# Mutating a nanobody against ribosomal protein mL49

The target is large ribosomal subunit protein mL49 from Mucorineae, possibly a single domain of it.

Target sequence: MSLSRLFTISAIQTSKRFYSTPTYFVSRTTNKGLPVYSEYKNGGTRLLTIVRRIKGDANALIKDINADFPEAVVSLNAKTQQVVIKGHHVNEIKEWLINKGF

Starting nanobody, numbered sequentially rather than by an antibody scheme: QLQLVESGGGLVQAGGSLRLSCTASGRPFYMGWFRQGPGKEREFVASILWYSGTPYYADSVKGRFTISRDNAKNTLYLQMNSLKSEDTAVYYCAKINALSSDYYNISPSYVSVWGKGTRVTVSS

Backbone model:
């Protein structure tokens, strides 16, 4: 990380070098946690999973999520640059981001 | 590509124990066990998130079965205790590709890679 994970950065590990600039990346918080959160809508009757701190092409992130989870309902809040996933999936999305190298 | 190879099945007396193993040839992520009893559809048994080790269990096995993994060996396990005749089935290791609305009863349609299965027979 030295090498890195940044870059700029991005796991990489999936046989891609983290030294090339990715189409998008998800920045960890200052405590090194992944910025994935639950949000409630309609007075708590609808759960959402929100991915924050996205740099670059958030639509490419959505495409990658749907490639691995074809039935997931995923949208972009373009004003906030946040990816919104229907349902409560915080742990699963964090694990998926780790698998992708973030 | 991920390939899954199960082992550890066999014949066991009711009340006994058995441990199944599944070696993955690729990078695991969201893995689980399903089973198919005679004349039945495949049904969910247990799943695990690979990196945290967070498990989910079907109600029928909760408290008796434990799913786990060994990251160094790239191997998924299912420890089956207090076995009953109803547990007789072919057990399948599976890669799950879905964000389910019910993580305690995952449909087989969400599985993208199946192992070949290992047979467990529980005799009384």
């Amino acid at each position: 990380m030295s090498l890195s994970r940044l870059f700029t950065i991005s796991a990489i590990q999936t046989s891609k070098r983290f030294y090339s600039t990715p189409t998008y990346f998800v920045s960890r918080t200052t405590n090194k946690g992944l910025p994935v959160y639950s949000e409630y809508k309609n007075g708590g009757t609808r759960l959402l999973t929100i991915v924050r701190r996205i740099k670059g092409d958030a639509n490419a992130l959505i495409k990658d999520i749907n490639a691995d989870f074809p039935e997931a309902v995923v949208s972009l809040n373009a004003k906030t640059q946040q990816v919104v996933i229907k349902g409560h999936h915080v742990n699963e999305i964090k694990e998926w981001l780790i698998n992708k190298g973030f | 590509q991920l390939q899954l190879v199960e082992s550890g099945g066999g014949l066991v007396q009711a009340g006994g124990s058995l441990r199944l193993s599944c070696t993955a040839s690729g990078r695991p992520f969201y893995m689980g066990w399903f089973r198919q009893g005679p004349g039945k559809e495949r049904e969910f048994v247990a799943s695990i998130l690979w990196y945290s080790g967070t498990p989910y269990y079907a109600d029928s096995v909760k408290g008796r079965f434990t799913i786990s993994r060994d990251n160094a060996k790239n191997t998924l396990y299912l420890q089956m205790n207090s076995l009953k005749s109803e547990d007789t089935a072919v057990y399948y290791c599976a890669k799950i590709n879905a964000l389910s609305s019910d993580y305690y009863n995952i449909s087989p349609s969400y599985v993208s890679v199946w192992g070949k299965g290992t047979r467990v027979t529980v005799s009384s």

All structures and binding outcomes described here are computed predictions, not measurements.

## Trial 1: L49K/Y51K/L99H

The mutations L49K/Y51K/L99H reduce predicted binding. In the starting binder, Leu49 lies against target Asn91, Glu92 and Glu95, Tyr51 against target Glu95, Ile98 and Asn99, and Leu99 against target Phe69, His89 and Glu92. The variant cannot be placed reliably. Lysines might seem suited to the glutamates, but the loss of nonpolar surface may outweigh any attraction. The starting design remains the parent sequence, which changes only when a variant improves on it.

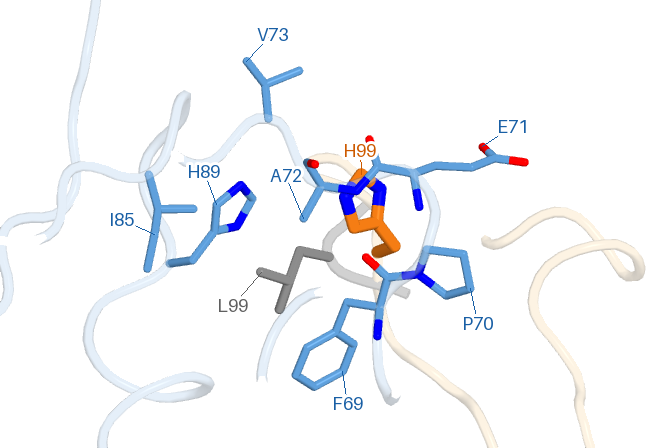
L99H overlaid on the parent's pose, with the old side chain gray, the new one orange, and target residues including Phe69 and His89 blue. These views use one predicted model apiece and draw its polar contacts as dashes; a bond that most other predictions lack is treated as absent in the text.

## Trial 2: L49G/W50S

L49G/W50S gives a poorer predicted binder, with no dependable pose. Glycine removes the side chain that rests on the target helix at Asn91, Glu92 and Glu95. Binder Trp50 only grazes target Glu95, although it may help shape its own loop, so either mutation could be responsible.

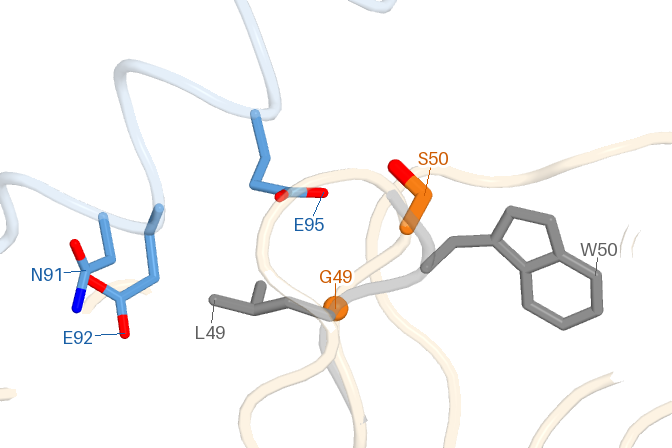
L49G/W50S overlaid on the parent's pose, beside target Asn91, Glu92 and Glu95.

## Trial 3: R27W/S52N

R27W/S52N scores below the parent sequence. Binder Arg27 makes only glancing contact with target Ile98 and Asn99, whereas Ser52 hydrogen-bonds to target Glu95 through both backbone and side chain. Asparagine may fit that compact arrangement less well, but the variant's placement is too uncertain to tell.

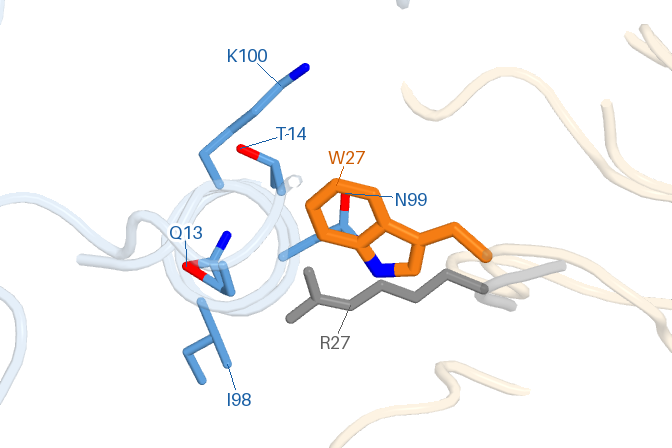
R27W overlaid on the parent's pose, near target Ile98, Asn99 and Lys100.

## Trial 4: L49H/Y103S

L49H/Y103S is predicted to be harmful. The parent's Tyr103 hydrogen-bonds to target His89 and lies against both it and Glu92. Serine is probably too short to do the same, while histidine makes binder position 49 more polar. No trustworthy pose emerges to test either explanation.

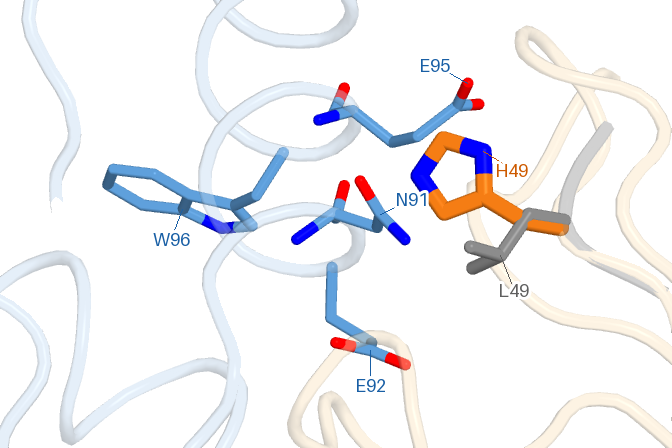
L49H overlaid on the parent's pose, with target Asn91, Glu92, Glu95 and Trp96.

## Trial 5: A98K/Y103R

With A98K/Y103R, predicted binding is improved, and both mutations enter the parent sequence. Binder Ala98 scarcely reaches target Phe69, but Lys98 forms a salt bridge with target Glu71. Binder Arg103 trades the tyrosine's bond to target His89 for one to the His88 backbone and a salt bridge with Glu92. At that glutamate, binder Tyr30 gains contact and Tyr56 loses a hydrogen bond. Matching the target's acidic side chains plausibly explains the gain, though neither mutation is tested alone.

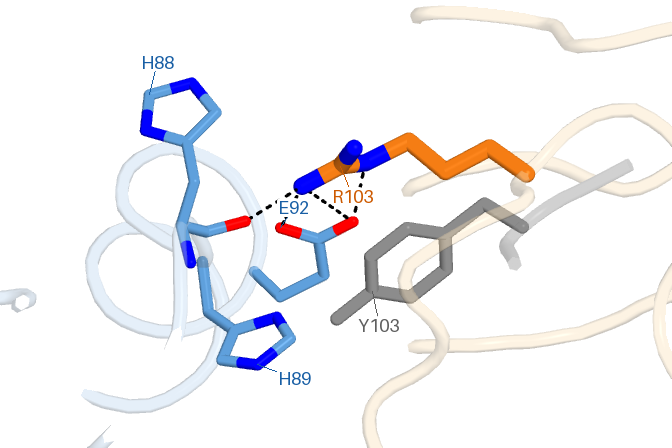
Y103R with target His88, His89 and Glu92.

## Trial 6: L49F/R103Q/S112D

L49F/R103Q/S112D scores far below the new parent sequence, and the pose shifts. Binder Gln103 replaces the salt bridge to target Glu92 with a neutral hydrogen bond, and Phe49 lacks the leucine's contact with target Asn91. Target Glu95 loses its bonds to the backbone of binder Trp50 and Tyr51, though it gains one from Thr54. Binder position 112 has no lasting target contact before or after.

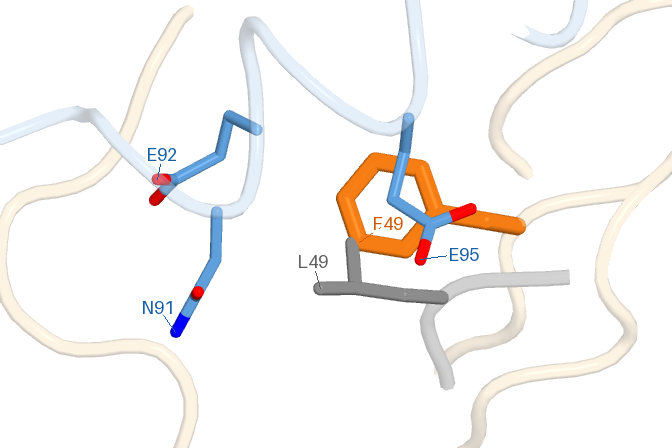
L49F with target Asn91, Glu92 and Glu95.

## Trial 7: R103Q

R103Q alone reduces predicted binding. The binder gives up its salt bridge to target Glu92 and its bond to the His88 backbone, and the glutamine finds no stable partner. Binder Lys98 also stops packing against target Glu71. Contacts gained elsewhere do not compensate, suggesting that arginine helps anchor this pose.

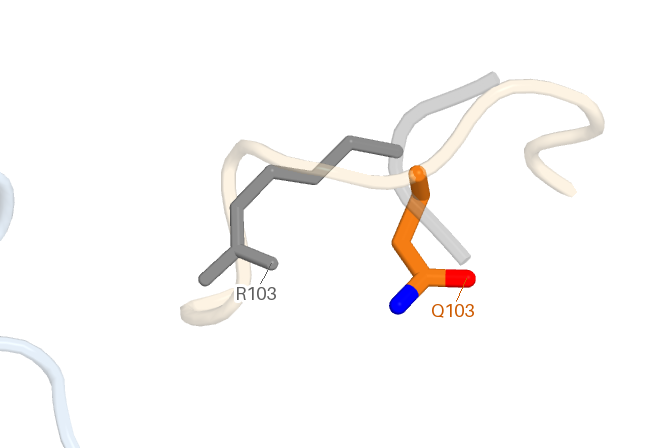
R103Q with the old binder overlaid on the new pose and no target residue near enough to draw.

## Trial 8: L49F

By itself, L49F makes a poorer predicted binder. The ring retains contact with target Glu92 and Glu95 but not Asn91. Binder Trp50 and Tyr51 again lose their backbone bonds to target Glu95, and Tyr30 leaves target Glu92. In this parent sequence, the larger side chain appears to displace the neighboring loop.

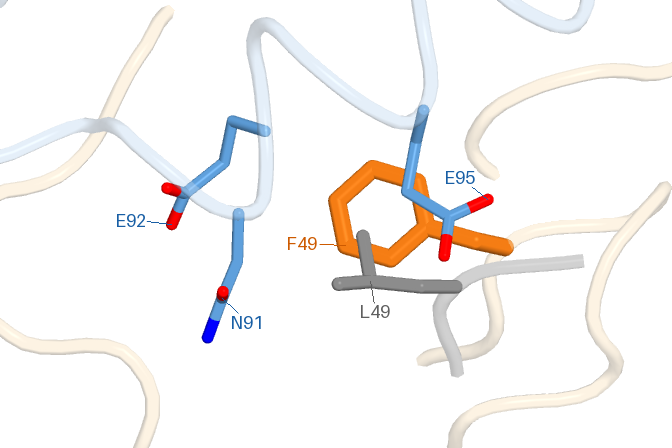
The single mutation L49F beside target Asn91, Glu92 and Glu95.

## Trial 9: Y51T/R103Q

Y51T/R103Q greatly reduces predicted binding. Binder Thr51 still touches target Glu95 and Ile98 but lacks the tyrosine's hydrogen bond to Asn99 and its backbone bond to Glu95. Binder Gln103 only brushes target Glu92. The decline exceeds that of R103Q alone, which suggests that shortening residue 51 adds a cost in this setting.

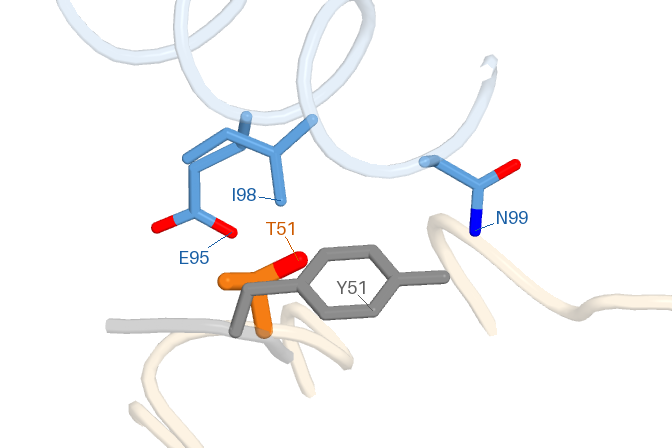
Y51T with target Glu95, Ile98 and Asn99.

## Trial 10: P28L/L49F/Y51T

P28L/L49F/Y51T yields a better predicted binder and becomes the parent sequence. Where binder Pro28 hardly meets target Asn99, Leu28 forms a backbone hydrogen bond. Binder Thr51 and Arg27 also bond to that asparagine, and Arg27 gains a salt bridge to target Asp68, despite approaching the like-charged Lys100. Binder Phe49 rests on target Glu92 and Glu95, while Trp50 and Ser52 lose backbone bonds to the latter.

L49F and Y51T both appear in earlier, poorer variants, so their effects seem to depend on context. Removing the proline may free its loop, or the smaller threonine may accommodate the larger phenylalanine; the trial does not separate these possibilities.

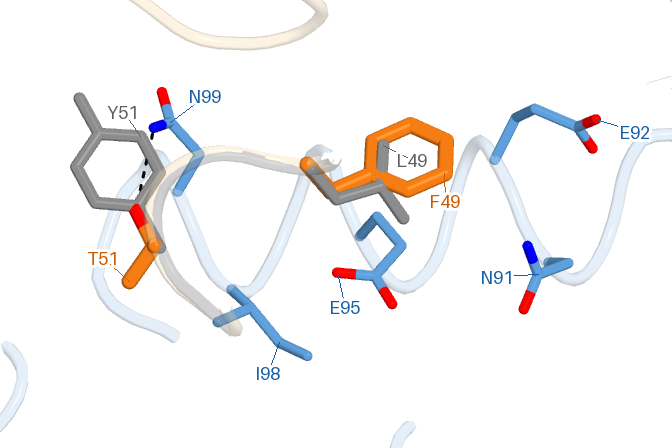
Y51T and L49F, with the old binder overlaid on the new pose, beside target Glu92, Glu95, Ile98 and Asn99.

## Trial 11: L28G/F29L/F49Y

L28G/F29L/F49Y is predicted to be very harmful, and the complex has no well-defined arrangement. The parent's Phe29 nestles among target Phe69, Glu95, Trp96 and Asn99, a partly aromatic site that leucine may fill poorly. In the binder, a more flexible Gly28 or the added hydroxyl of Tyr49 could also contribute.

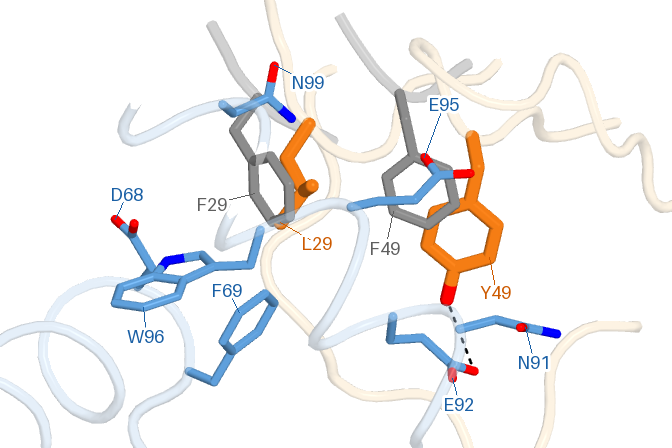
F29L and F49Y with target residues including Phe69, Glu92, Glu95 and Trp96.

## Trial 12: R27Q/N97Q/S100R

R27Q/N97Q/S100R scores far below the parent sequence. Binder Gln27 loses the arginine's salt bridge to target Asp68 and hydrogen bond to Asn99. Binder Gln97 keeps contact with target Pro70 and adds Asp68 and a bond to the Ala67 backbone, while Arg100, like the serine it replaces, only skims the target. Losing Arg27 is a plausible cause, though not an isolated one.

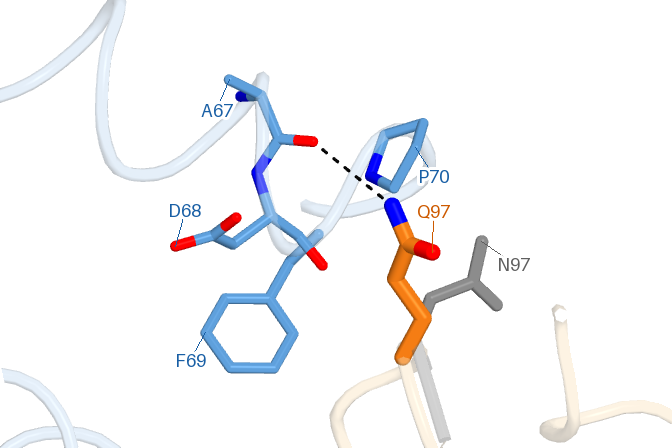
N97Q with target Ala67, Asp68, Phe69 and Pro70.

## Trial 13: R103Q

In the present parent sequence, R103Q improves predicted binding and is carried forward. Here binder Arg103 has a salt bridge to target Glu92 but no longer bonds to the His88 backbone. Glutamine simply rests against Glu92, which gains hydrogen bonds from binder Tyr30 and the Ser100 backbone. Binder Leu28 and Tyr56 lose their bonds to target Asn99 and Asn91, respectively. The contrast with trial 7 suggests that arginine is dispensable when other donors can satisfy the glutamate.

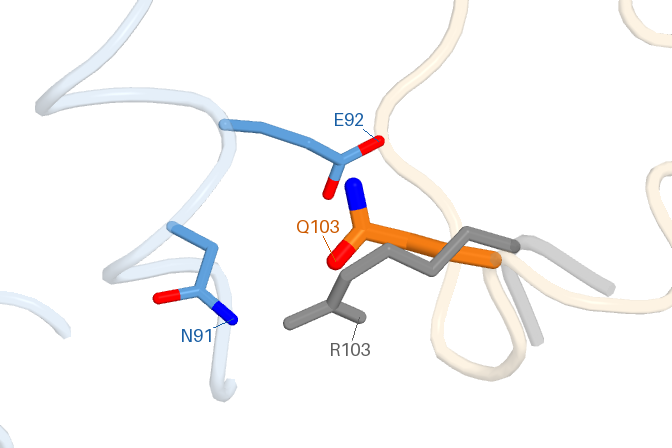
R103Q with target Asn91 and Glu92.

## Trial 14: Y30L/T51S

With Y30L/T51S, predicted binding is reduced. Binder Tyr30 lies against target Phe69 and hydrogen-bonds to Glu92, whereas leucine, shorter and without a hydroxyl, holds neither. Binder Ser51 preserves the bond to target Asn99 but loses contact with Ile98, probably for want of threonine's methyl group.

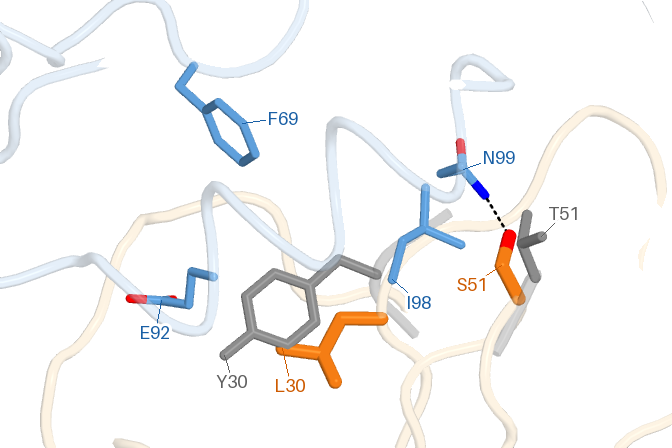
T51S and Y30L with target Phe69, Glu92, Ile98 and Asn99.

## Trial 15: T51Y/S52F/S100Y

T51Y/S52F/S100Y makes a much poorer predicted binder that cannot be positioned with confidence. Aromatic rings replace small binder residues that hydrogen-bond to the target: Thr51 to Asn99, Ser52 to Glu95, and the Ser100 backbone to Glu92. Phenylalanine cannot supply serine's hydroxyl, and crowding may add to the cost. Tyrosine fits position 51 in earlier parents, so bulk there is not always harmful.

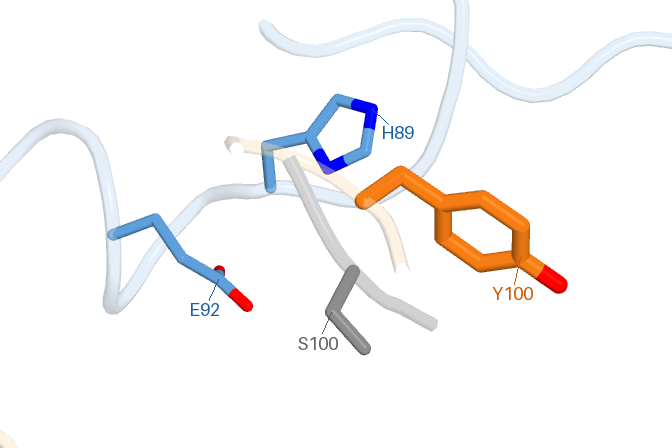
S100Y with target His89 and Glu92.

## Trial 16: L99I/S100G

L99I/S100G sharply reduces predicted binding. Binder Ile99 keeps the leucine's contacts with target Phe69, His89 and Glu92 and adds Ala72 and Ile93. However, binder Gly100 loses the backbone bond to target Glu92, and Tyr30 loses its hold on target Phe69 and Glu92. Altered branching or glycine's flexibility may disturb this network, and the wider nonpolar contact does not make up for it.

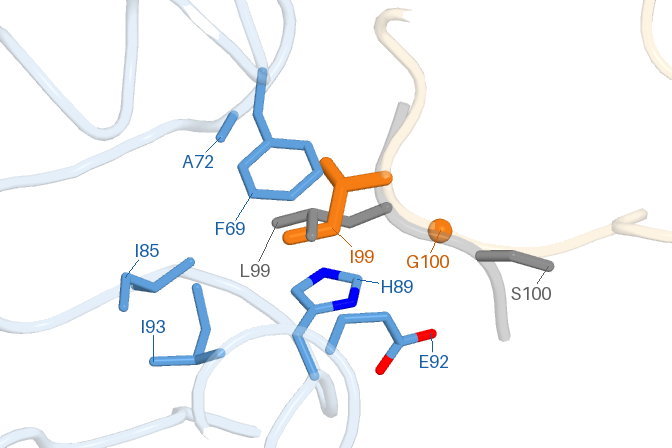
L99I/S100G with target residues including Phe69, Ala72, His89, Glu92 and Ile93.

## Trial 17: L28F/F29G

L28F/F29G is predicted to be strongly harmful and leaves no reliable pose. Glycine removes the binder ring that sits against target Phe69 and Trp96. A phenylalanine at neighboring position 28, where leucine only grazes target Asn99, apparently cannot stand in for it. As in trial 11, the result points to Phe29 without isolating it.

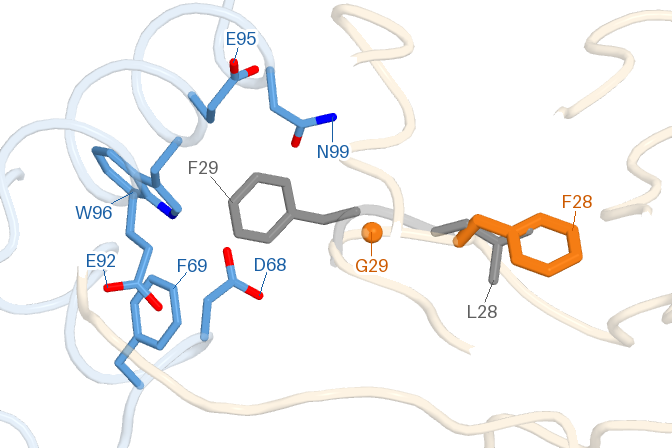
F29G and L28F overlaid on the parent's pose, near target Phe69, Glu95, Trp96 and Asn99.

## Trial 18: Y30R/T51N/Q103Y

Y30R/T51N/Q103Y scores far below the parent sequence. Binder Arg30 forms a salt bridge with target Glu92 but gives up the tyrosine's packing against Phe69. Binder Asn51 and Tyr103 retain their predecessors' contacts, yet Arg27 loses its salt bridge to target Asp68, Thr54 its bond to target Glu95, and Asn97 its contact with target Pro70. These scattered losses seem to outweigh the new charge pair.

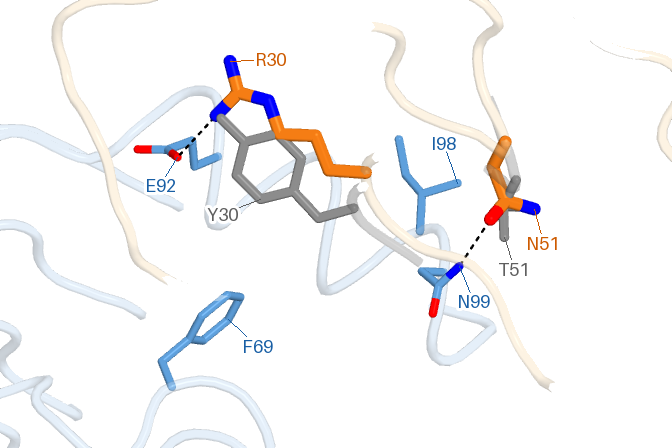
T51N and Y30R with target Phe69, Glu92, Ile98 and Asn99.

## The design carrying P28L/L49F/Y51T/A98K/Y103Q

The best design comes from trial 13 and includes the mutations of trials 5 and 10. It is a far better predicted binder than the starting nanobody, and its interface is modelled with confidence.

Final sequence: QLQLVESGGGLVQAGGSLRLSCTASGRLFYMGWFRQGPGKEREFVASIFWTSGTPYYADSVKGRFTISRDNAKNTLYLQMNSLKSEDTAVYYCAKINKLSSDQYNISPSYVSVWGKGTRVTVSS

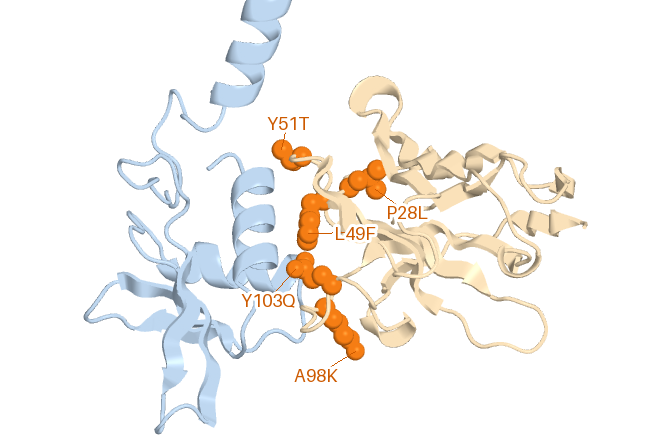
The final complex, with the target pale blue, the binder pale orange, and side chains that differ from the start as orange spheres.

## What the predictions favor against mL49

The predictions favor a nonpolar center around target Phe69, formed by aromatic binder residues at 29 and 30 and leucine at 99. Binder Phe29 also reaches target Trp96, while Phe49 covers target Glu92 and Glu95. These glutamates are well served by neutral donors from the binder: Tyr30 and the Ser100 backbone for Glu92, and Ser52 and Thr54 for Glu95. Binder Thr51 combines packing against target Ile98 with a hydrogen bond to Asn99. Long, positive side chains at binder positions 27 and 98 pair with target Asp68 and Glu71, respectively.

The predictions disfavor variants that strip the rings from binder positions 29 or 30, enlarge the serines at 52 or 100, or put glycine into the contact loops, although this evidence comes from combined mutations. An extra salt bridge or a wider contact is no guarantee of improvement. Binder Phe49 and Gln103 are each predicted to be harmful in one parent sequence yet belong to the best design, so both are favored only with suitable neighbors.